# Designing a minibinder for a DUF1801 domain-containing protein

The target is a DUF1801 domain-containing protein from a Chloroflexota bacterium.

Target sequence: MNSKITPAEFLNAYPPPLRELANALRMFVKEIVPDAVEGVNGWGLLAYRVQMGKKSAYWGWIGADGDHAHLGFEYGILLHDPKNLLEGHNLRQVRYVTIRHPREIRKRDFAKLVRQAVEIAQRSDKRALLKLEQDARGI

Starting binder sequence: SRRRRLRRLHRRRRREAYRLFARNGRSNRLVDAFFDDLADSFDDFDDLDELEDEYNSFLDFVSYRRR

All structures and binding effects described here are model predictions, and experiments might show something different.

## Around target W43 and R127

Trial 1, F34->N + D49->Y, is predicted to be deleterious. In the starting design, binder F34 lies against target W43, and binder D49 forms a salt bridge with target R127. The variant has no reliable modelled pose, so its contacts are unknown. Giving up an aromatic surface or a negative charge could each be costly.

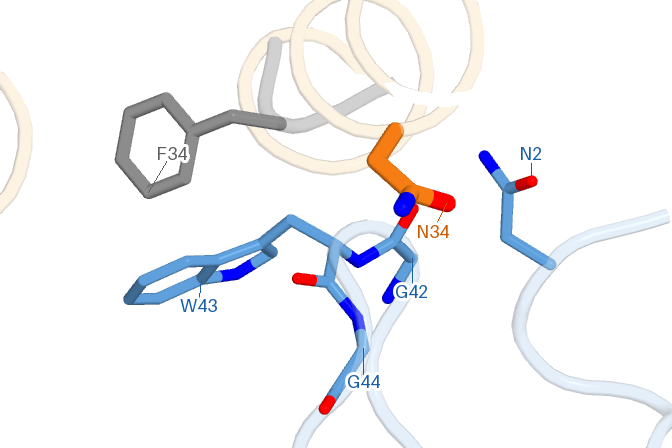
F34->N, overlaid on the earlier design's pose near target G42, W43 and G44, with the old side chain gray, the new one orange and target residues blue. Here and below, any dashes link polar atoms that lie close in one sampled model; the discussion ignores those that don't recur across predictions.

In trial 2, A33->M + D46->P + E52->D leaves predicted binding unchanged. The binder's loop loses the salt bridge from D46 to target K55, the shorter D52 no longer reaches target R127, and M33 finds no lasting partner. New packing elsewhere, including binder V62 against target W43, may offset the losses. The starting design is kept.

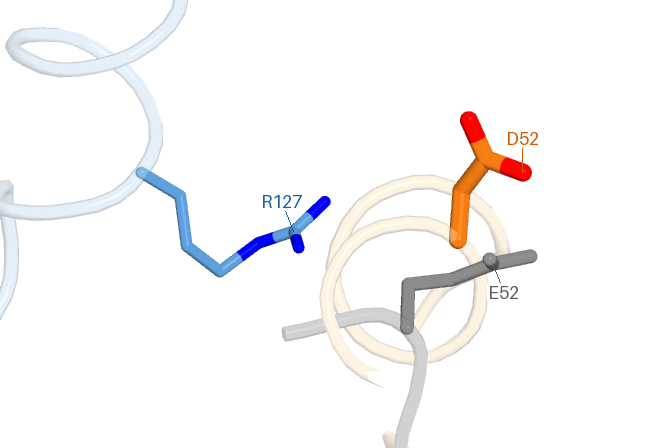
E52->D beside target R127.

With D53->E + E54->Q in trial 3, predicted affinity increases greatly. Both positions lie in binder helix 3, and the pose shifts. Binder E53 gives up the aspartate's hydrogen bond to target Y75 but keeps the salt bridge to target R127, and its longer chain packs against Y75, R127 and L130. Binder E54 sat against target Y58 and near the like charge of target E74, whereas neutral Q54 makes no persistent contact. Better reach and relief of repulsion are both plausible causes. This becomes the best design so far.

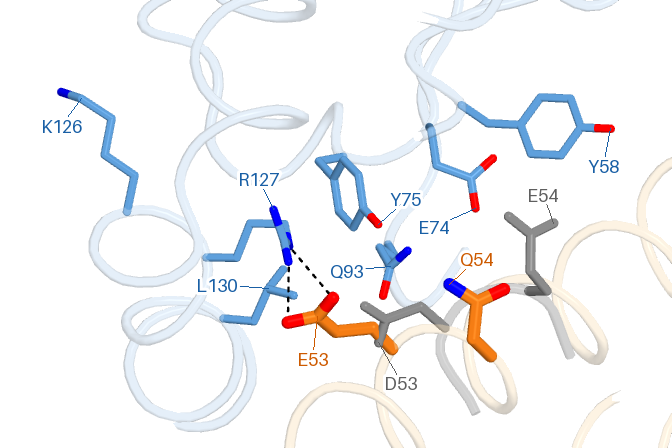
D53->E + E54->Q among target Y58, E74, Y75, R127 and L130.

## Helix 3 and the surface from target W61 to Y96

Trial 4, E53->S + V62->I + Y64->E, comes out far behind in the prediction. Serine at binder position 53 still touches target Y75 but loses R127 and L130, and binder I62 loses the valine's contact with target W43. Binder Y64 covered target L45, W61, H70 and Y96; in the shifted pose, E64 retains only Y96, with a hydrogen bond. Removing a salt bridge and placing a charge on a largely nonpolar surface probably both hurt.

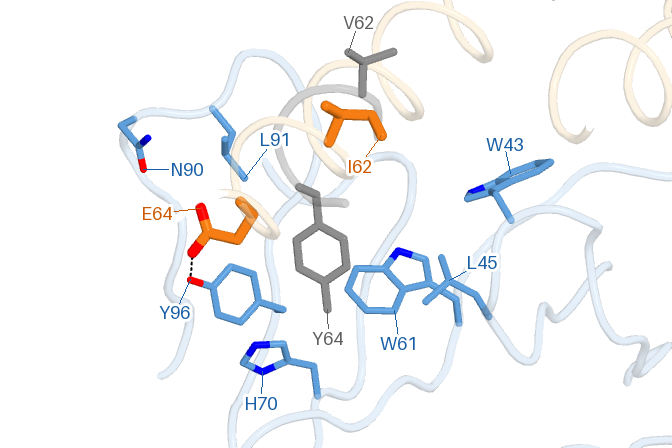
Y64->E + V62->I near target W43, L45, W61, H70 and Y96.

Trial 5 combines S41->R + D44->E + N56->Y + Y64->I and is predicted to be beneficial. Binder I64 loses the tyrosine's hydrogen bond to target H70 but packs against target W61, H70, L91 and Y96, suggesting that a branched hydrocarbon suits this site. Binder Y56 rests on target R92, where asparagine had also formed a hydrogen bond. Binder R41 and E44 have no stable partners here, although the pose shifts and helix 2 gains contact with target G42 and W43. No single substitution can be credited, and all four are carried forward.

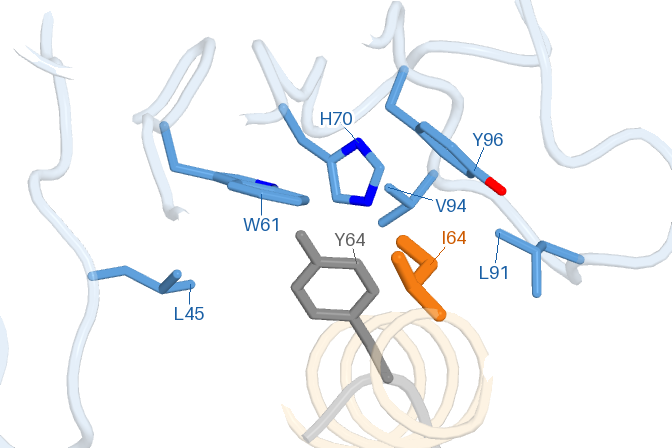
Y64->I among target L45, W61, H70, L91 and Y96.

Predicted binding is sharply reduced in trial 6 by F58->Y + R67->D. Binder residue 58 still lies against target W43, so the contacts do not show what its added hydroxyl might cost. At the binder's C-terminus, D67 loses the arginine's hydrogen bond to target Y96. It also reverses the charge near target D65 and E87, which may cause repulsion.

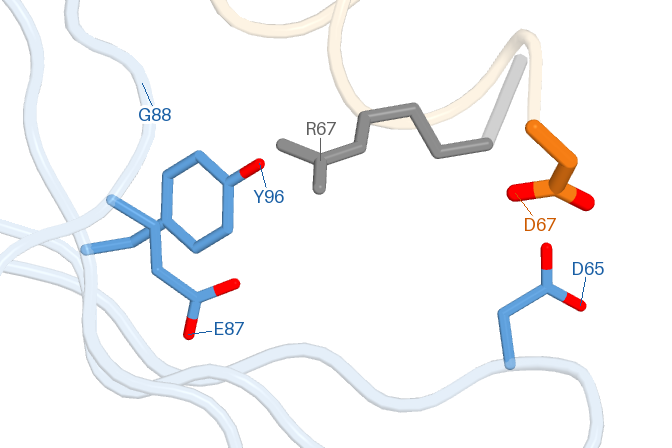
R67->D near target D65, E87 and Y96.

Trial 7, D49->E + Y56->L + F58->Y, is also predicted to be strongly deleterious, and no dependable pose emerges. Binder D49 had no regular partner, while Y56 packed against target R92 and F58 against target W43. The tyrosine at 58, shared with trial 6, is a suspect, but losing the ring at 56 could matter too.

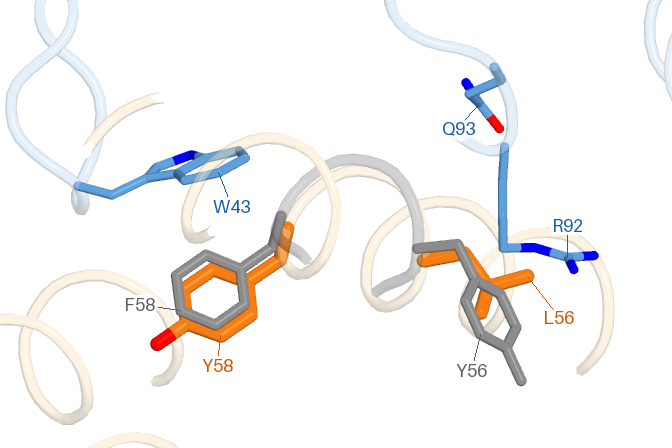
Y56->L + F58->Y with target W43, R92 and Q93.

For A33->T + Y56->R in trial 8, predicted affinity decreases. Binder T33 keeps the alanine's contact with target W43 and adds G42. Binder R56 hydrogen-bonds to target Q93 but no longer packs against R92. An aromatic ring can lie favorably along an arginine, whereas another arginine brings a like charge, which may explain the decline.

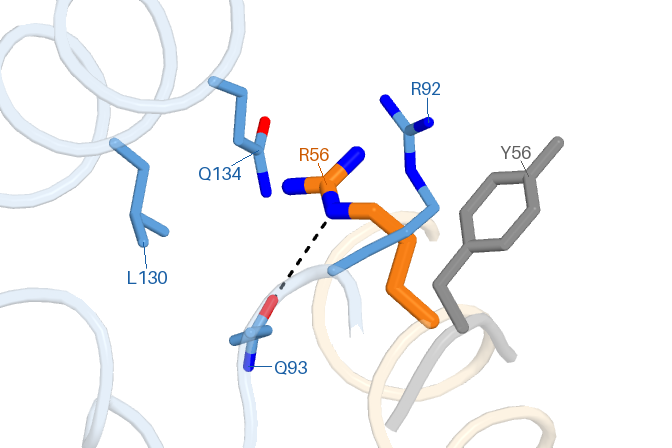
Y56->R beside target R92 and Q93.

Trial 9, D46->N + Y56->F, is predicted to be neutral. Binder F56 packs against target R92 as tyrosine did, suggesting that the ring matters more than the hydroxyl. Binder N46 only grazes target K55, so the aspartate's salt bridge again appears dispensable. The trial 5 design remains the best so far.

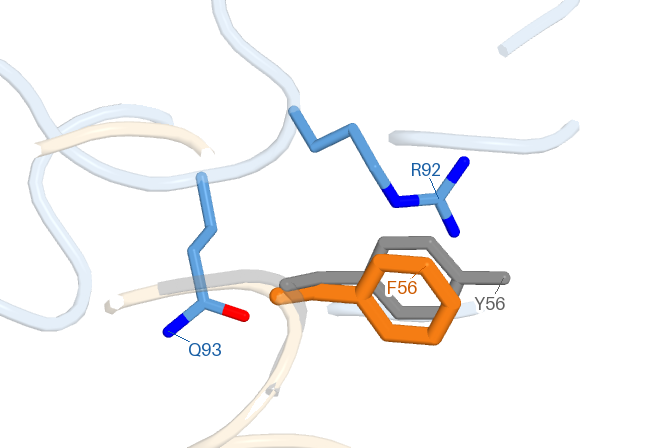
Y56->F beside target R92 and Q93.

## The patch around target W43 and its neighbors

In trial 10, L30->I + D47->N + S57->G comes out ahead in the prediction. Binder I30 contacts target W43 as leucine did, and loop position 47 stays clear of the target. Glycine at 57 gives up the serine's hydrogen bond to target E74. Nearby, however, binder E53 gains a backbone hydrogen bond with target Q93, and binder Q54 gains a hydrogen bond to target Y75. Removing the side chain may let helix 3 settle more closely, although its effect is not isolated. This is now the best design so far.

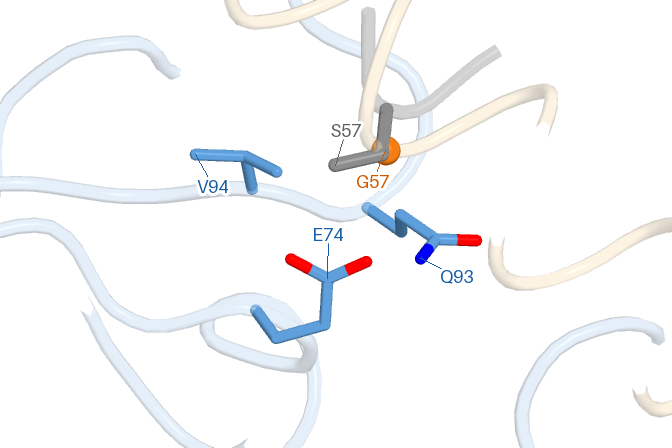
S57->G near target E74, Q93 and V94.

Predicted binding is reduced in trial 11 by I30->L + A33->G + F34->L, all in binder helix 2. Both leucines still touch target W43, but G33 only skims the surface where alanine packed against target G42. The smaller side chains at 33 and 34 probably cover this patch less well, and glycine may also loosen the helix.

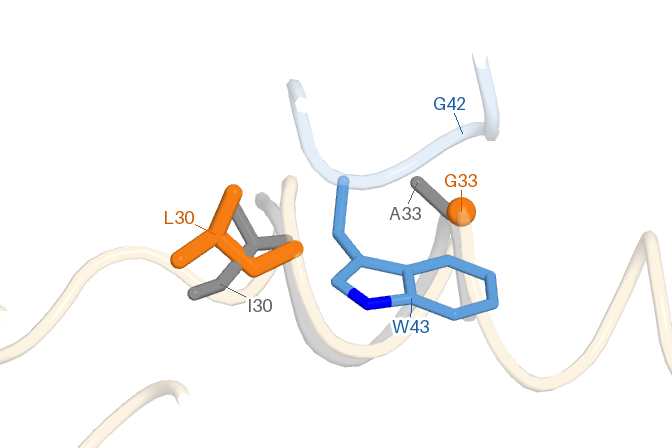
A33->G + I30->L beside target G42 and W43.

Trial 12, R12->E + F45->L + F61->Y, leaves predicted affinity about the same and is not carried forward. Binder positions 12 and 45 make no sustained target contact before or after. Binder Y61 packs against target W43, L45 and W61 just as phenylalanine does, so this site seems to have room for a hydroxyl.

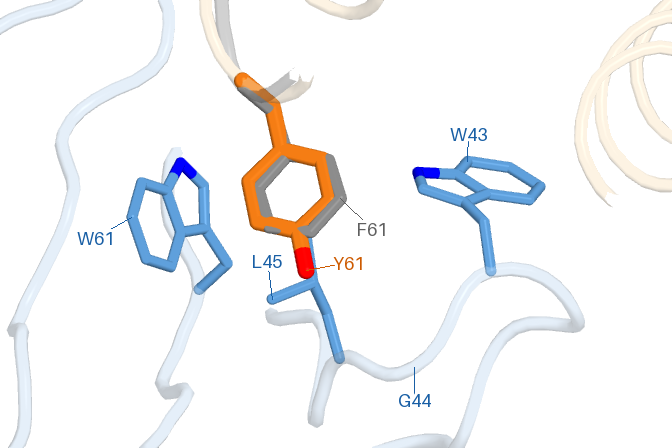
F61->Y among target W43, G44, L45 and W61.

With F34->L + E44->D + F58->Y + R67->K in trial 13, predicted affinity decreases steeply, and the pose is too uncertain to read. In the best design so far, binder F34 and F58 both contact target W43, binder E44 forms a salt bridge with target R49, and binder R67 has no steady partner. Shortening the acid could weaken that bridge, but the substitutions at 34 and 58 have each appeared in earlier predicted losses.

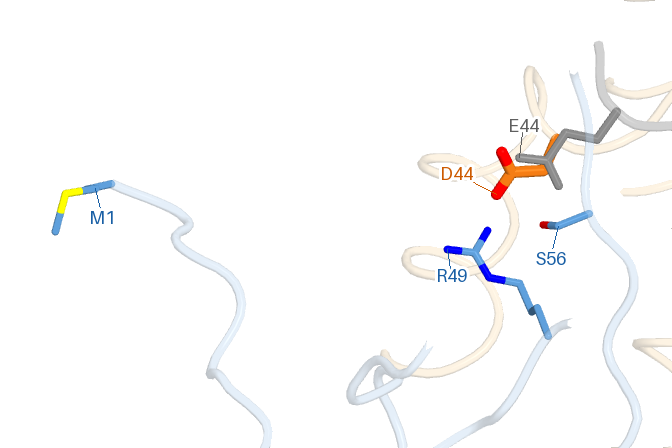
E44->D near target R49 and S56.

In trial 14, R15->A + L20->I + F61->Y is predicted to be neutral. The helix 1 substitutions make no lasting target contact, and binder Y61 again preserves the packing against target W43, L45 and W61. A new salt bridge between binder R65 and target D65 brings no clear gain, so the trial 10 design stands.

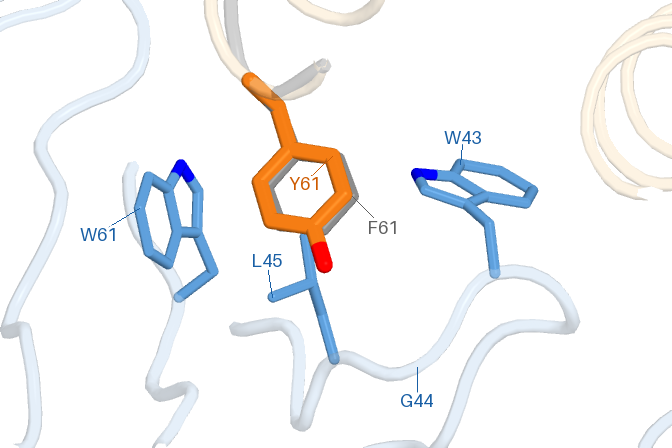
F61->Y with target W43, L45 and W61.

## The sites of binder D60 and F61

Trial 15, E44->Q + D46->Y + D60->F, falls far behind in the prediction and yields no trustworthy pose. It removes the acids that pair with target R49 and K55. It also replaces binder D60, which packs against target L91, R92 and V94 and hydrogen-bonds to the backbone of R92, Q93 and V94. A carboxylate is well suited to a loop's backbone NH groups, which phenylalanine cannot satisfy. Since other replacements at 46 were tolerated, D60 is the leading suspect, though it is not tested alone.

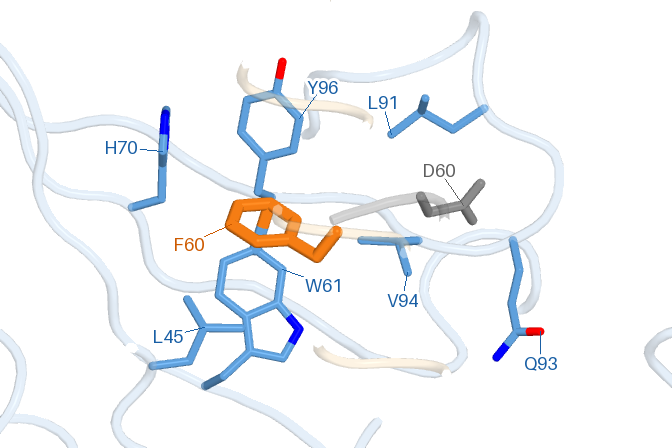
D60->F near target L91, Q93, V94 and Y96.

Predicted binding is unchanged in trial 16 by N28->S + F61->Y. Binder position 28 stays out of contact. Binder Y61 keeps its packing and now hydrogen-bonds to the backbone of target W43, while binder R65 pairs with target D65. These polar contacts may only repay the cost of shedding water, and the substitutions are not kept.

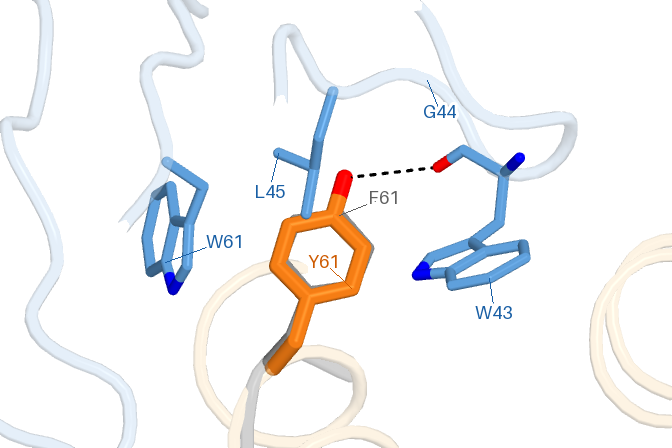
F61->Y beside target W43, G44, L45 and W61.

## What the target asks of a binder

The best design overall comes from trial 10, with predicted binding far better than at the start and a confidently modelled interface. It carries L30->I + S41->R + D44->E + D47->N + D53->E + E54->Q + N56->Y + S57->G + Y64->I.

Final binder sequence: SRRRRLRRLHRRRRREAYRLFARNGRSNRIVDAFFDDLADRFDEFDNLDELEEQYYGFLDFVSIRRR

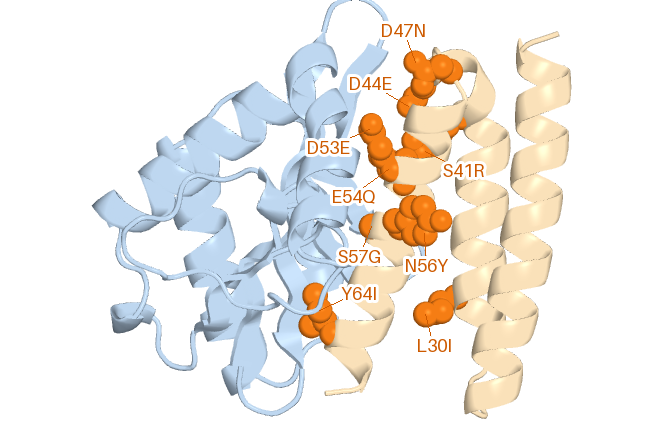
The final complex, with the target pale blue, the binder pale orange and side chains that differ from the start shown as orange spheres.

The predictions favor nonpolar cover for target G42 and W43, supplied by binder I30, A33, F34 and F58. Binder position 61 accepts phenylalanine or tyrosine against target W43, L45 and W61. Isoleucine at binder 64 suits target W61, L91 and Y96, and an aromatic ring at binder 56 suits target R92.

They also favor precisely placed acids: binder D60 at the backbone of target R92 to V94, and binder E53 reaching target R127 while packing against Y75 and L130. Near target E74, the favored design has neutral Q54 and small G57. Binder E44 pairs with target R49, while the bridge from binder D46 to target K55 appears optional.

The predictions argue against tyrosine at binder 58, smaller residues at 34, arginine at 56, an acid at 64 or 67, and removal of the acids at 53 or 60. Each of these was tried alongside other substitutions, so the individual effects remain inferences.